Biochemist: The site on 5-hydroxyisourate hydrolase mixes small hydrophobic side chains and exposed backbone with charged residues. How does a nanobody cover the greasy parts without leaving polar groups short of partners?

The target is: MISTHVLDVSIGRPAPGMRVTASRVEDTRRSTIAADVTDSEGRVRELVPDMALVGGGVFELTFETGTYFSARGVTHFHPRVTVTIEVADPSQHYHVPVLVSPFGYTTYRGS

The starting nanobody is: QVQLVESGGGLVQPGRSLRLSCAASGYNFSRAGRAWYRQAPGKQRELVASIFAGDFTEYADSVKGRFTISRDNGKNTVYLQMNSLKPEDTAVYYCNVPSPKYWGQGTQVTVSS

The two are predicted to dock like this:
Amino acid sequence: MISTHVLDVSIGRPAPGMRVTASRVEDTRRSTIAADVTDSEGRVRELVPDMALVGGGVFELTFETGTYFSARGVTHFHPRVTVTIEVADPSQHYHVPVLVSPFGYTTYRGS
Amino acid sequence: QVQLVESGGGLVQPGRSLRLSCAASGYNFSRAGRAWYRQAPGKQRELVASIFAGDFTEYADSVKGRFTISRDNGKNTVYLQMNSLKPEDTAVYYCNVPSPKYWGQGTQVTVSS
Repeated sequence: MISTHVLDVSIGRPAPGMRVTASRVEDTRRSTIAADVTDSEGRVRELVPDMALVGGGVFELTFETGTYFSARGVTHFHPRVTVTIEVADPSQHYHVPVLVSPFGYTTYRGS
Repeated sequence: QVQLVESGGGLVQPGRSLRLSCAASGYNFSRAGRAWYRQAPGKQRELVASIFAGDFTEYADSVKGRFTISRDNGKNTVYLQMNSLKPEDTAVYYCNVPSPKYWGQGTQVTVSS
């Protein structure tokens, strides 16, 4: 299962209402397999369910950060942020937090 | 076992509407992606529409503004509302789960005078 949490570090608060998509990557092909919106706490608690991870592999998580900042009238650099992860064991929980600001971001594997 | 069953195909005149249904069983797909593909004779199967959690939808350019994908999670069912049908929409329409990959058996849609 893949989950995420988005914090807007420019204001020190969660980033609610952000669109997040997950795509499976095979060779040069990407196919979207899941999408959701961050809740009032900036979370997508189950972005990719266990069944959708079967077979593991490489996934891209795309965060529509530009739309988020545009809706707030904030000048920003990234139209969106894409995070590539590898799922070696599809039975594990993969939490992928993103700390976002108008001109930068940080991501890591959380818990 | 997972099964996807399409229904609602048929023969219609140009400009008319049809609604396709895809009932799923064997798993709850309320959080998973669901999609419709179509295949015309002699052509490759092509994506028509997708729907995900959070009400995200994607459409092929050729159907934008005419087709609407929707779901009823209580019935584990996805729908394709097809308005303003054209002869070039004639195809077998397949229900799909992108990951893990499942396909329905298909339903024929024929648009002709």

Structural biologist: All the structures and outcomes here are computed, not measured. Numbering runs sequentially along each chain, with no antibody scheme. Each step is compared with the baseline, the best design so far.

Biochemist: What does P100Q do in CDR3?

Structural biologist: Predicted affinity is lower. Glutamine keeps proline's contact with target M51 and adds a hydrogen bond to its backbone, while binder E58 gains one to target T32. However, binder S99 loses its hydrogen bond to target R24. Proline's rigid ring may hold that neighbour in position.

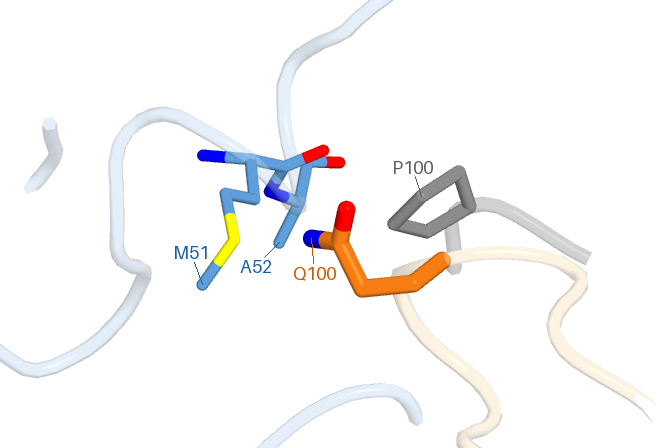
P100Q beside target M51 and A52, with the old side chain gray, the new one orange and target residues blue. These views use one predicted model apiece and draw its polar contacts as dashes; the text follows the consensus of the predictions, so the two can differ.

Biochemist: And A32L, in CDR1?

Structural biologist: The modelled interface improves. Alanine has no consistent contact, whereas leucine reaches target P49 and A52. Covering this nonpolar patch apparently outweighs the lost contact between binder F29 and target M51. A32L joins the baseline.

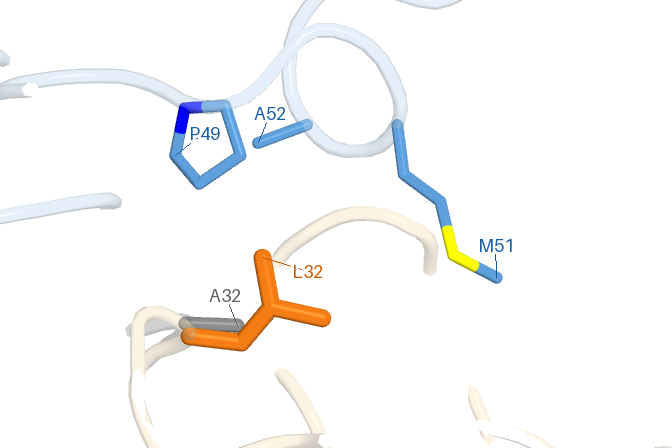
A32L with target P49, M51 and A52.

Biochemist: How does F56I fare in CDR2?

Structural biologist: It is predicted to bind better, and is carried forward. Isoleucine meets the same target residues as phenylalanine, R19, A35, D36 and V37, and binder R31 now also rests against target E46. A compact, branched side chain may fit this strand surface more comfortably than a ring.

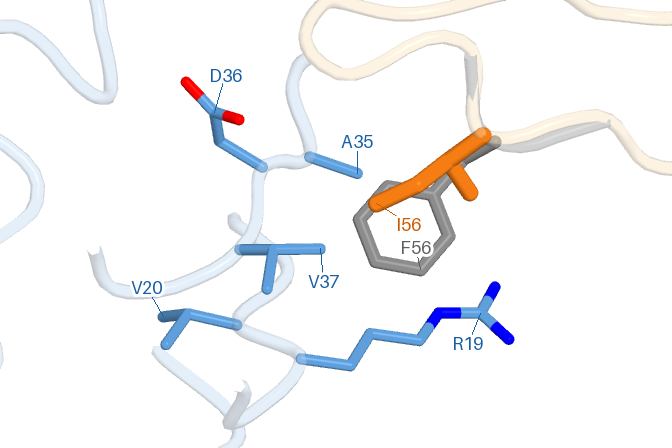
F56I with target R19, A35, D36 and V37.

Biochemist: What about I56V at the same position?

Structural biologist: Predicted affinity is about the same, so isoleucine stays. The shorter valine retains target R19, A35 and D36 but misses V37, while the backbone of binder G54 gains a hydrogen bond to target D36. These changes may offset each other.

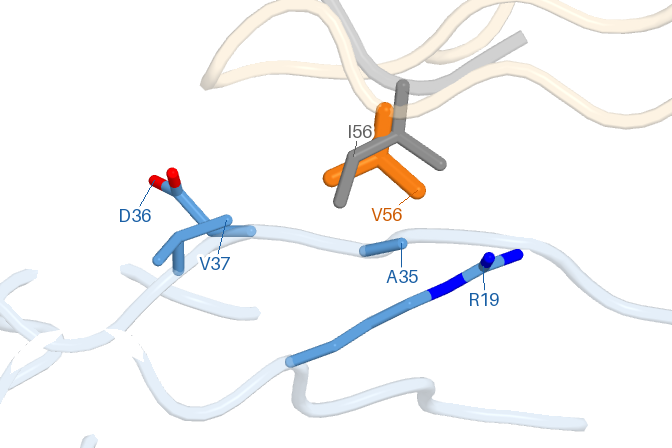
I56V with target R19, A35, D36 and V37.

Biochemist: What happens with G33V in CDR1?

Structural biologist: The design is expected to be a weaker binder. Valine lies against target I33, which glycine only grazes, but binder F52 and P98 lose contact with that residue, and binder S99 no longer nestles against target A52. The added bulk seems to displace its neighbours.

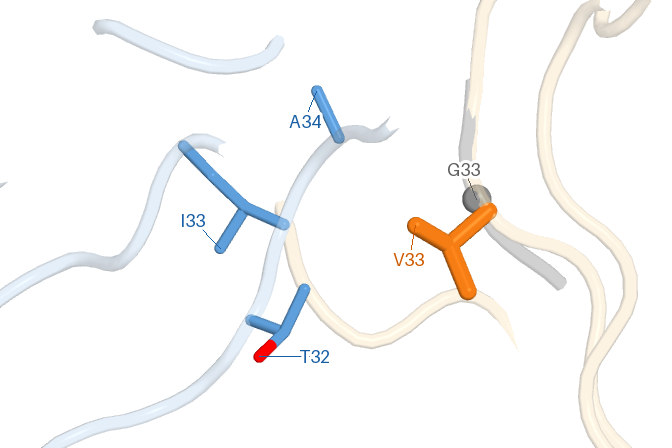
G33V with target T32, I33 and A34.

Biochemist: And Y27E, in the same loop?

Structural biologist: Predicted affinity is essentially unchanged, and tyrosine remains. Glutamate touches target M51 as tyrosine does, so the ring looks dispensable. Binder L32 loses target A52 and binder Y102 loses target M51, at no evident cost.

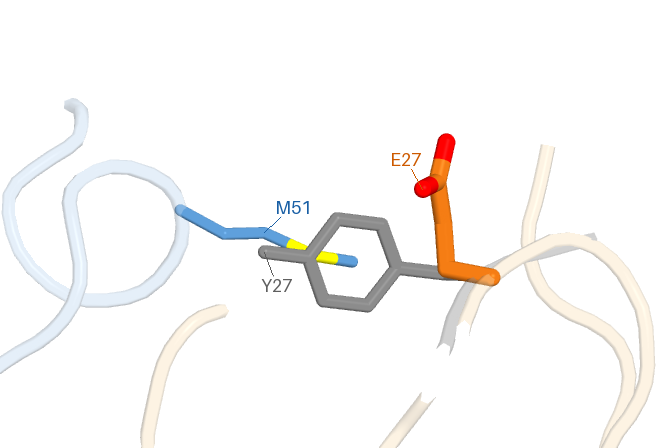
Y27E with target M51.

Biochemist: What does G54S do in CDR2?

Structural biologist: Predicted affinity increases. Glycine hardly reaches target D36; serine sits against it and hydrogen-bonds to the backbone of target A35. Binder R31 gives up its salt bridge to target D36, along with its packing and backbone hydrogen bond at target E46. Pairing a small hydroxyl with exposed strand backbone plausibly repays those losses. This mutation enters the baseline.

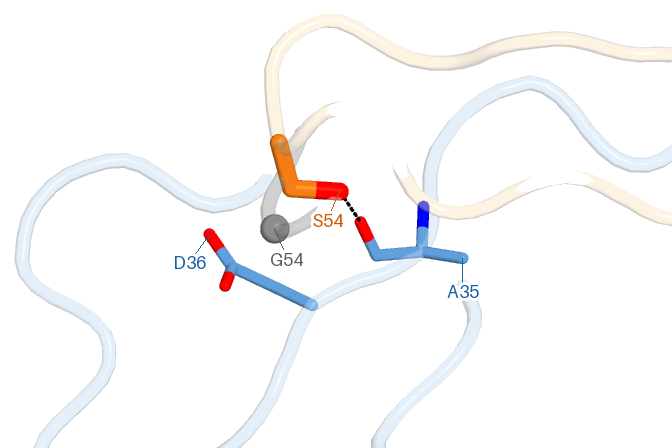
G54S with target A35 and D36.

Biochemist: How does I56W compare with that baseline?

Structural biologist: It is predicted to bind worse. Isoleucine now contacts target A35 and D36, and tryptophan adds R19 and V37, so the contacts alone don't explain it. Since phenylalanine also trails isoleucine, I infer that this spot prefers a compact aliphatic group.

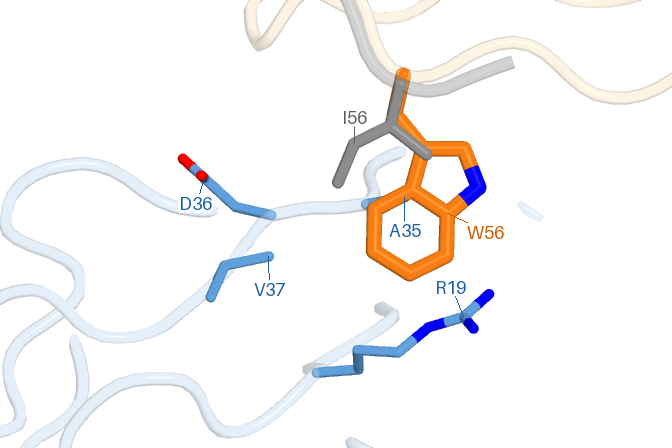
I56W with target R19, A35, D36 and V37.

Biochemist: What about Y27E with the new serine in place?

Structural biologist: Again, predicted affinity holds level. Glutamate takes over tyrosine's contact with target M51, although binder P100 loses its own. The mutation is not kept.

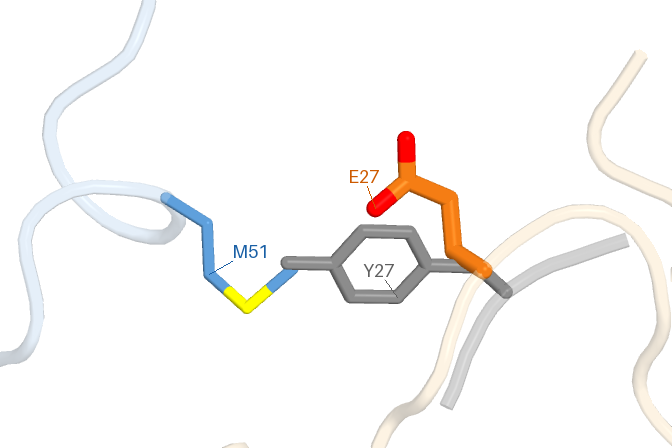
Y27E beside target M51.

Biochemist: And Y27F?

Structural biologist: It is expected to bind about equally well, leaving the baseline as it is. Phenylalanine also meets target M51, and binder P100 again loses that contact. Tyrosine's hydroxyl appears to contribute little.

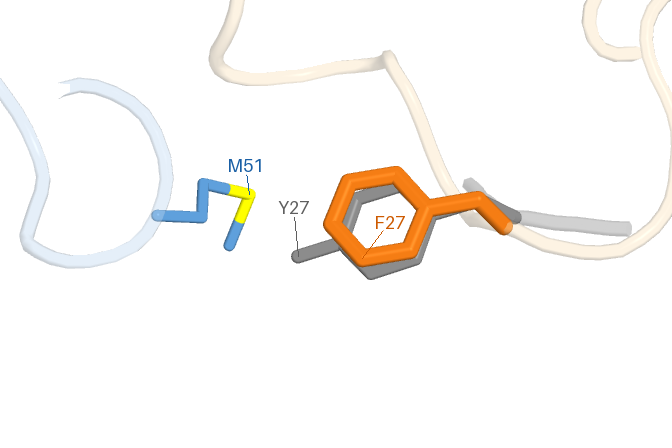
Y27F with target M51.

Biochemist: What comes of S99R in CDR3?

Structural biologist: The modelled interface deteriorates sharply. Serine fits against target I33 and A52, hydrogen-bonding to R24 and the A52 backbone. Arginine still touches I33 but loses both bonds and brings its positive charge against target R24. It forms a salt bridge with target E26, but binder K101 loses its bridge there. Repulsion and missing hydrogen bonds probably both contribute.

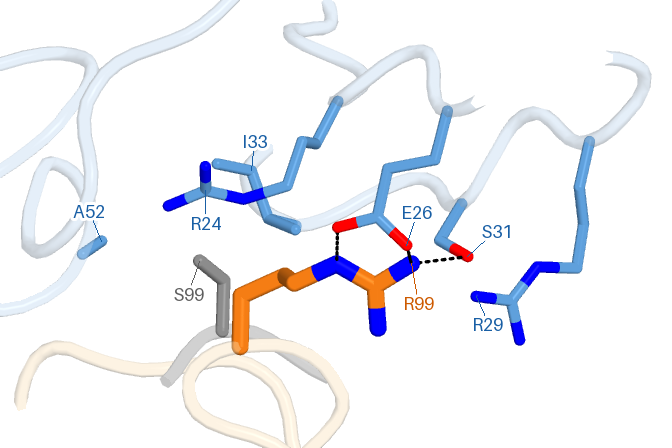
S99R with target R24, E26, I33 and A52.

Biochemist: And P100L, next door?

Structural biologist: Predicted affinity decreases. Leucine preserves the contact with target M51, yet binder S99 loses its hydrogen bonds to target R24 and the A52 backbone. Both leucine and glutamine cost the R24 bond, which suggests that proline's job is to shape the loop.

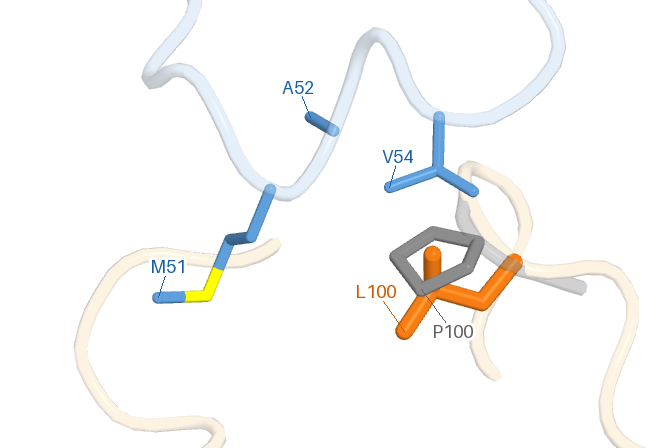
P100L with target M51, A52 and V54.

Biochemist: What does R31Q do in CDR1?

Structural biologist: There is no appreciable change in predicted affinity, and arginine stays. Its salt bridge to target E46 disappears, and glutamine merely brushes target P49. That bridge may be worth little, as is common where water competes for the charges.

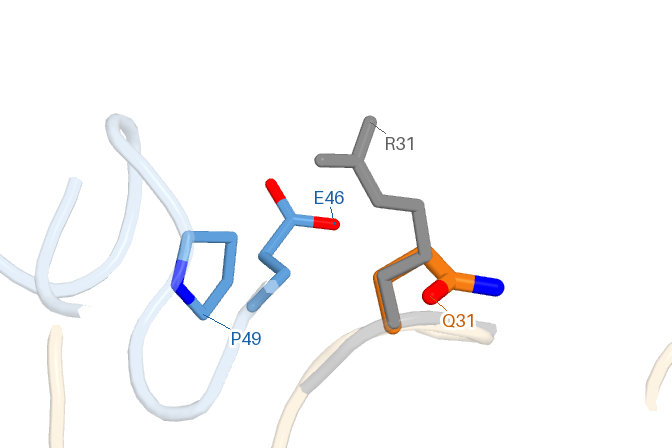
R31Q with target E46 and P49.

Biochemist: How about F52L in CDR2?

Structural biologist: This is expected to be a far weaker binder. Phenylalanine spans target T32, I33, A34 and A35, while leucine falls short of A35. Binder S54 loses its hydrogen bond to target A35 and its contact with D36, and binder I56 loses A35 too. The broad, flat ring likely seats the whole loop along the strand. New CDR3 contacts with target R24, E26 and A52 do not compensate.

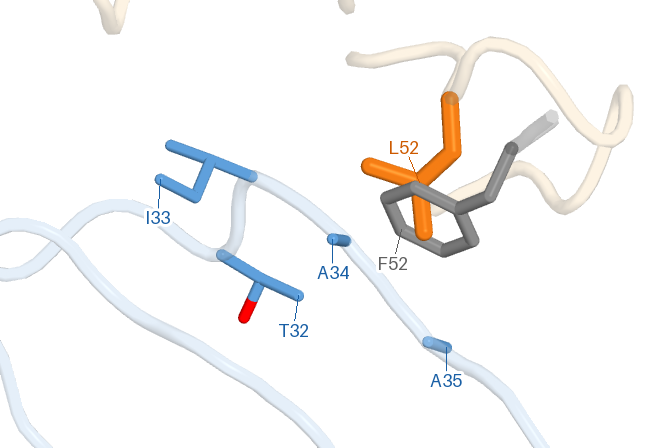
F52L with target T32, I33, A34 and A35.

Biochemist: And G33L in CDR1?

Structural biologist: Predicted affinity is lower. Leucine turns glycine's glancing contact with target I33 into a firm one, but binder F52 loses that residue, just as with valine. Glycine probably leaves the room that the ring needs.

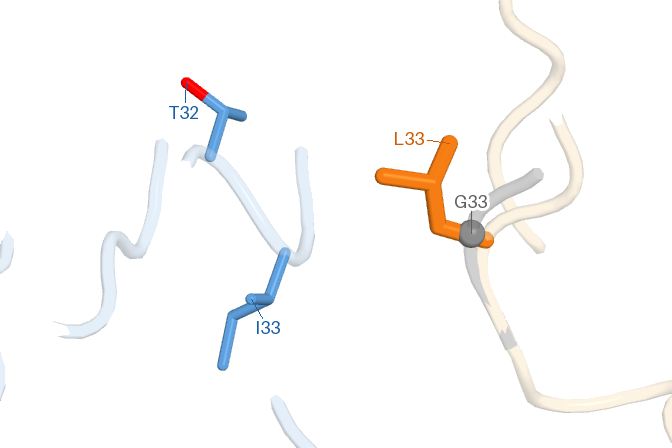
G33L with target T32 and I33.

Biochemist: What happens with P98V in CDR3?

Structural biologist: The modelled interface deteriorates. Both residues only skim target T32 and I33, so the cause looks indirect. Binder S54 loses its hydrogen bond to target A35, and binder L32 shifts from target A52 to P49. Binder R31 moves its salt bridge from target E46 to D36 and bonds to the E46 backbone. Proline may help set how the nanobody sits.

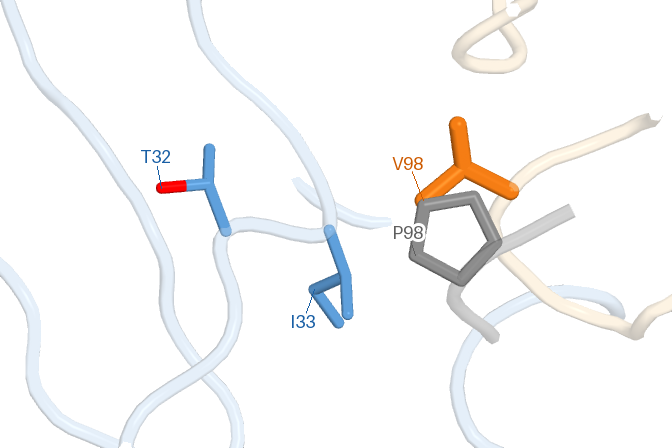
P98V with target T32 and I33.

Biochemist: Which design comes out best overall?

Structural biologist: The one carrying A32L, F56I and G54S. It is predicted to bind far better than the start, and its interface is modelled with confidence.

Its sequence is: QVQLVESGGGLVQPGRSLRLSCAASGYNFSRLGRAWYRQAPGKQRELVASIFASDITEYADSVKGRFTISRDNGKNTVYLQMNSLKPEDTAVYYCNVPSPKYWGQGTQVTVSS

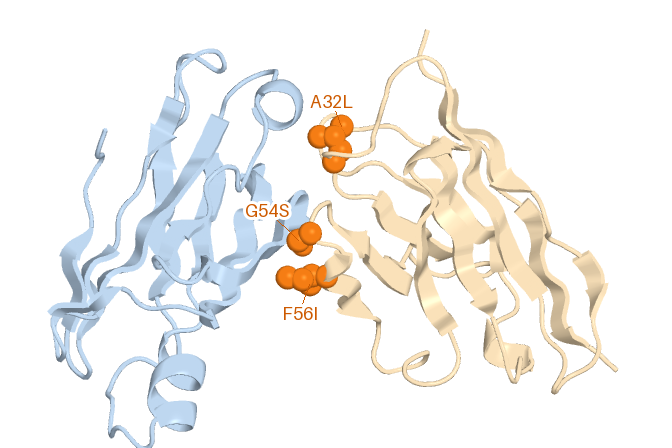
The whole final complex, with the target pale blue, the binder pale orange and side chains that differ from the start as orange spheres.

Biochemist: So what does this target want from a binder?

Structural biologist: The predictions favor a CDR2 fitted closely to the target strand from T32 to D36. That means an aromatic ring at binder position 52, a small hydrogen-bonding serine at 54, and isoleucine or valine at 56. In CDR1, leucine at 32 covers the nonpolar patch around target M51 and A52. In CDR3, serine at 99 bonds to target R24 and the A52 backbone, flanked by prolines at 98 and 100. Binder positions 27 and 31 tolerate the replacements tried.

They disfavor bulk at binder position 33, aromatics at 56, leucine at 52, arginine at 99 and replacing either of those prolines. On this surface, a new contact has to be weighed against what it does to the contacts around it.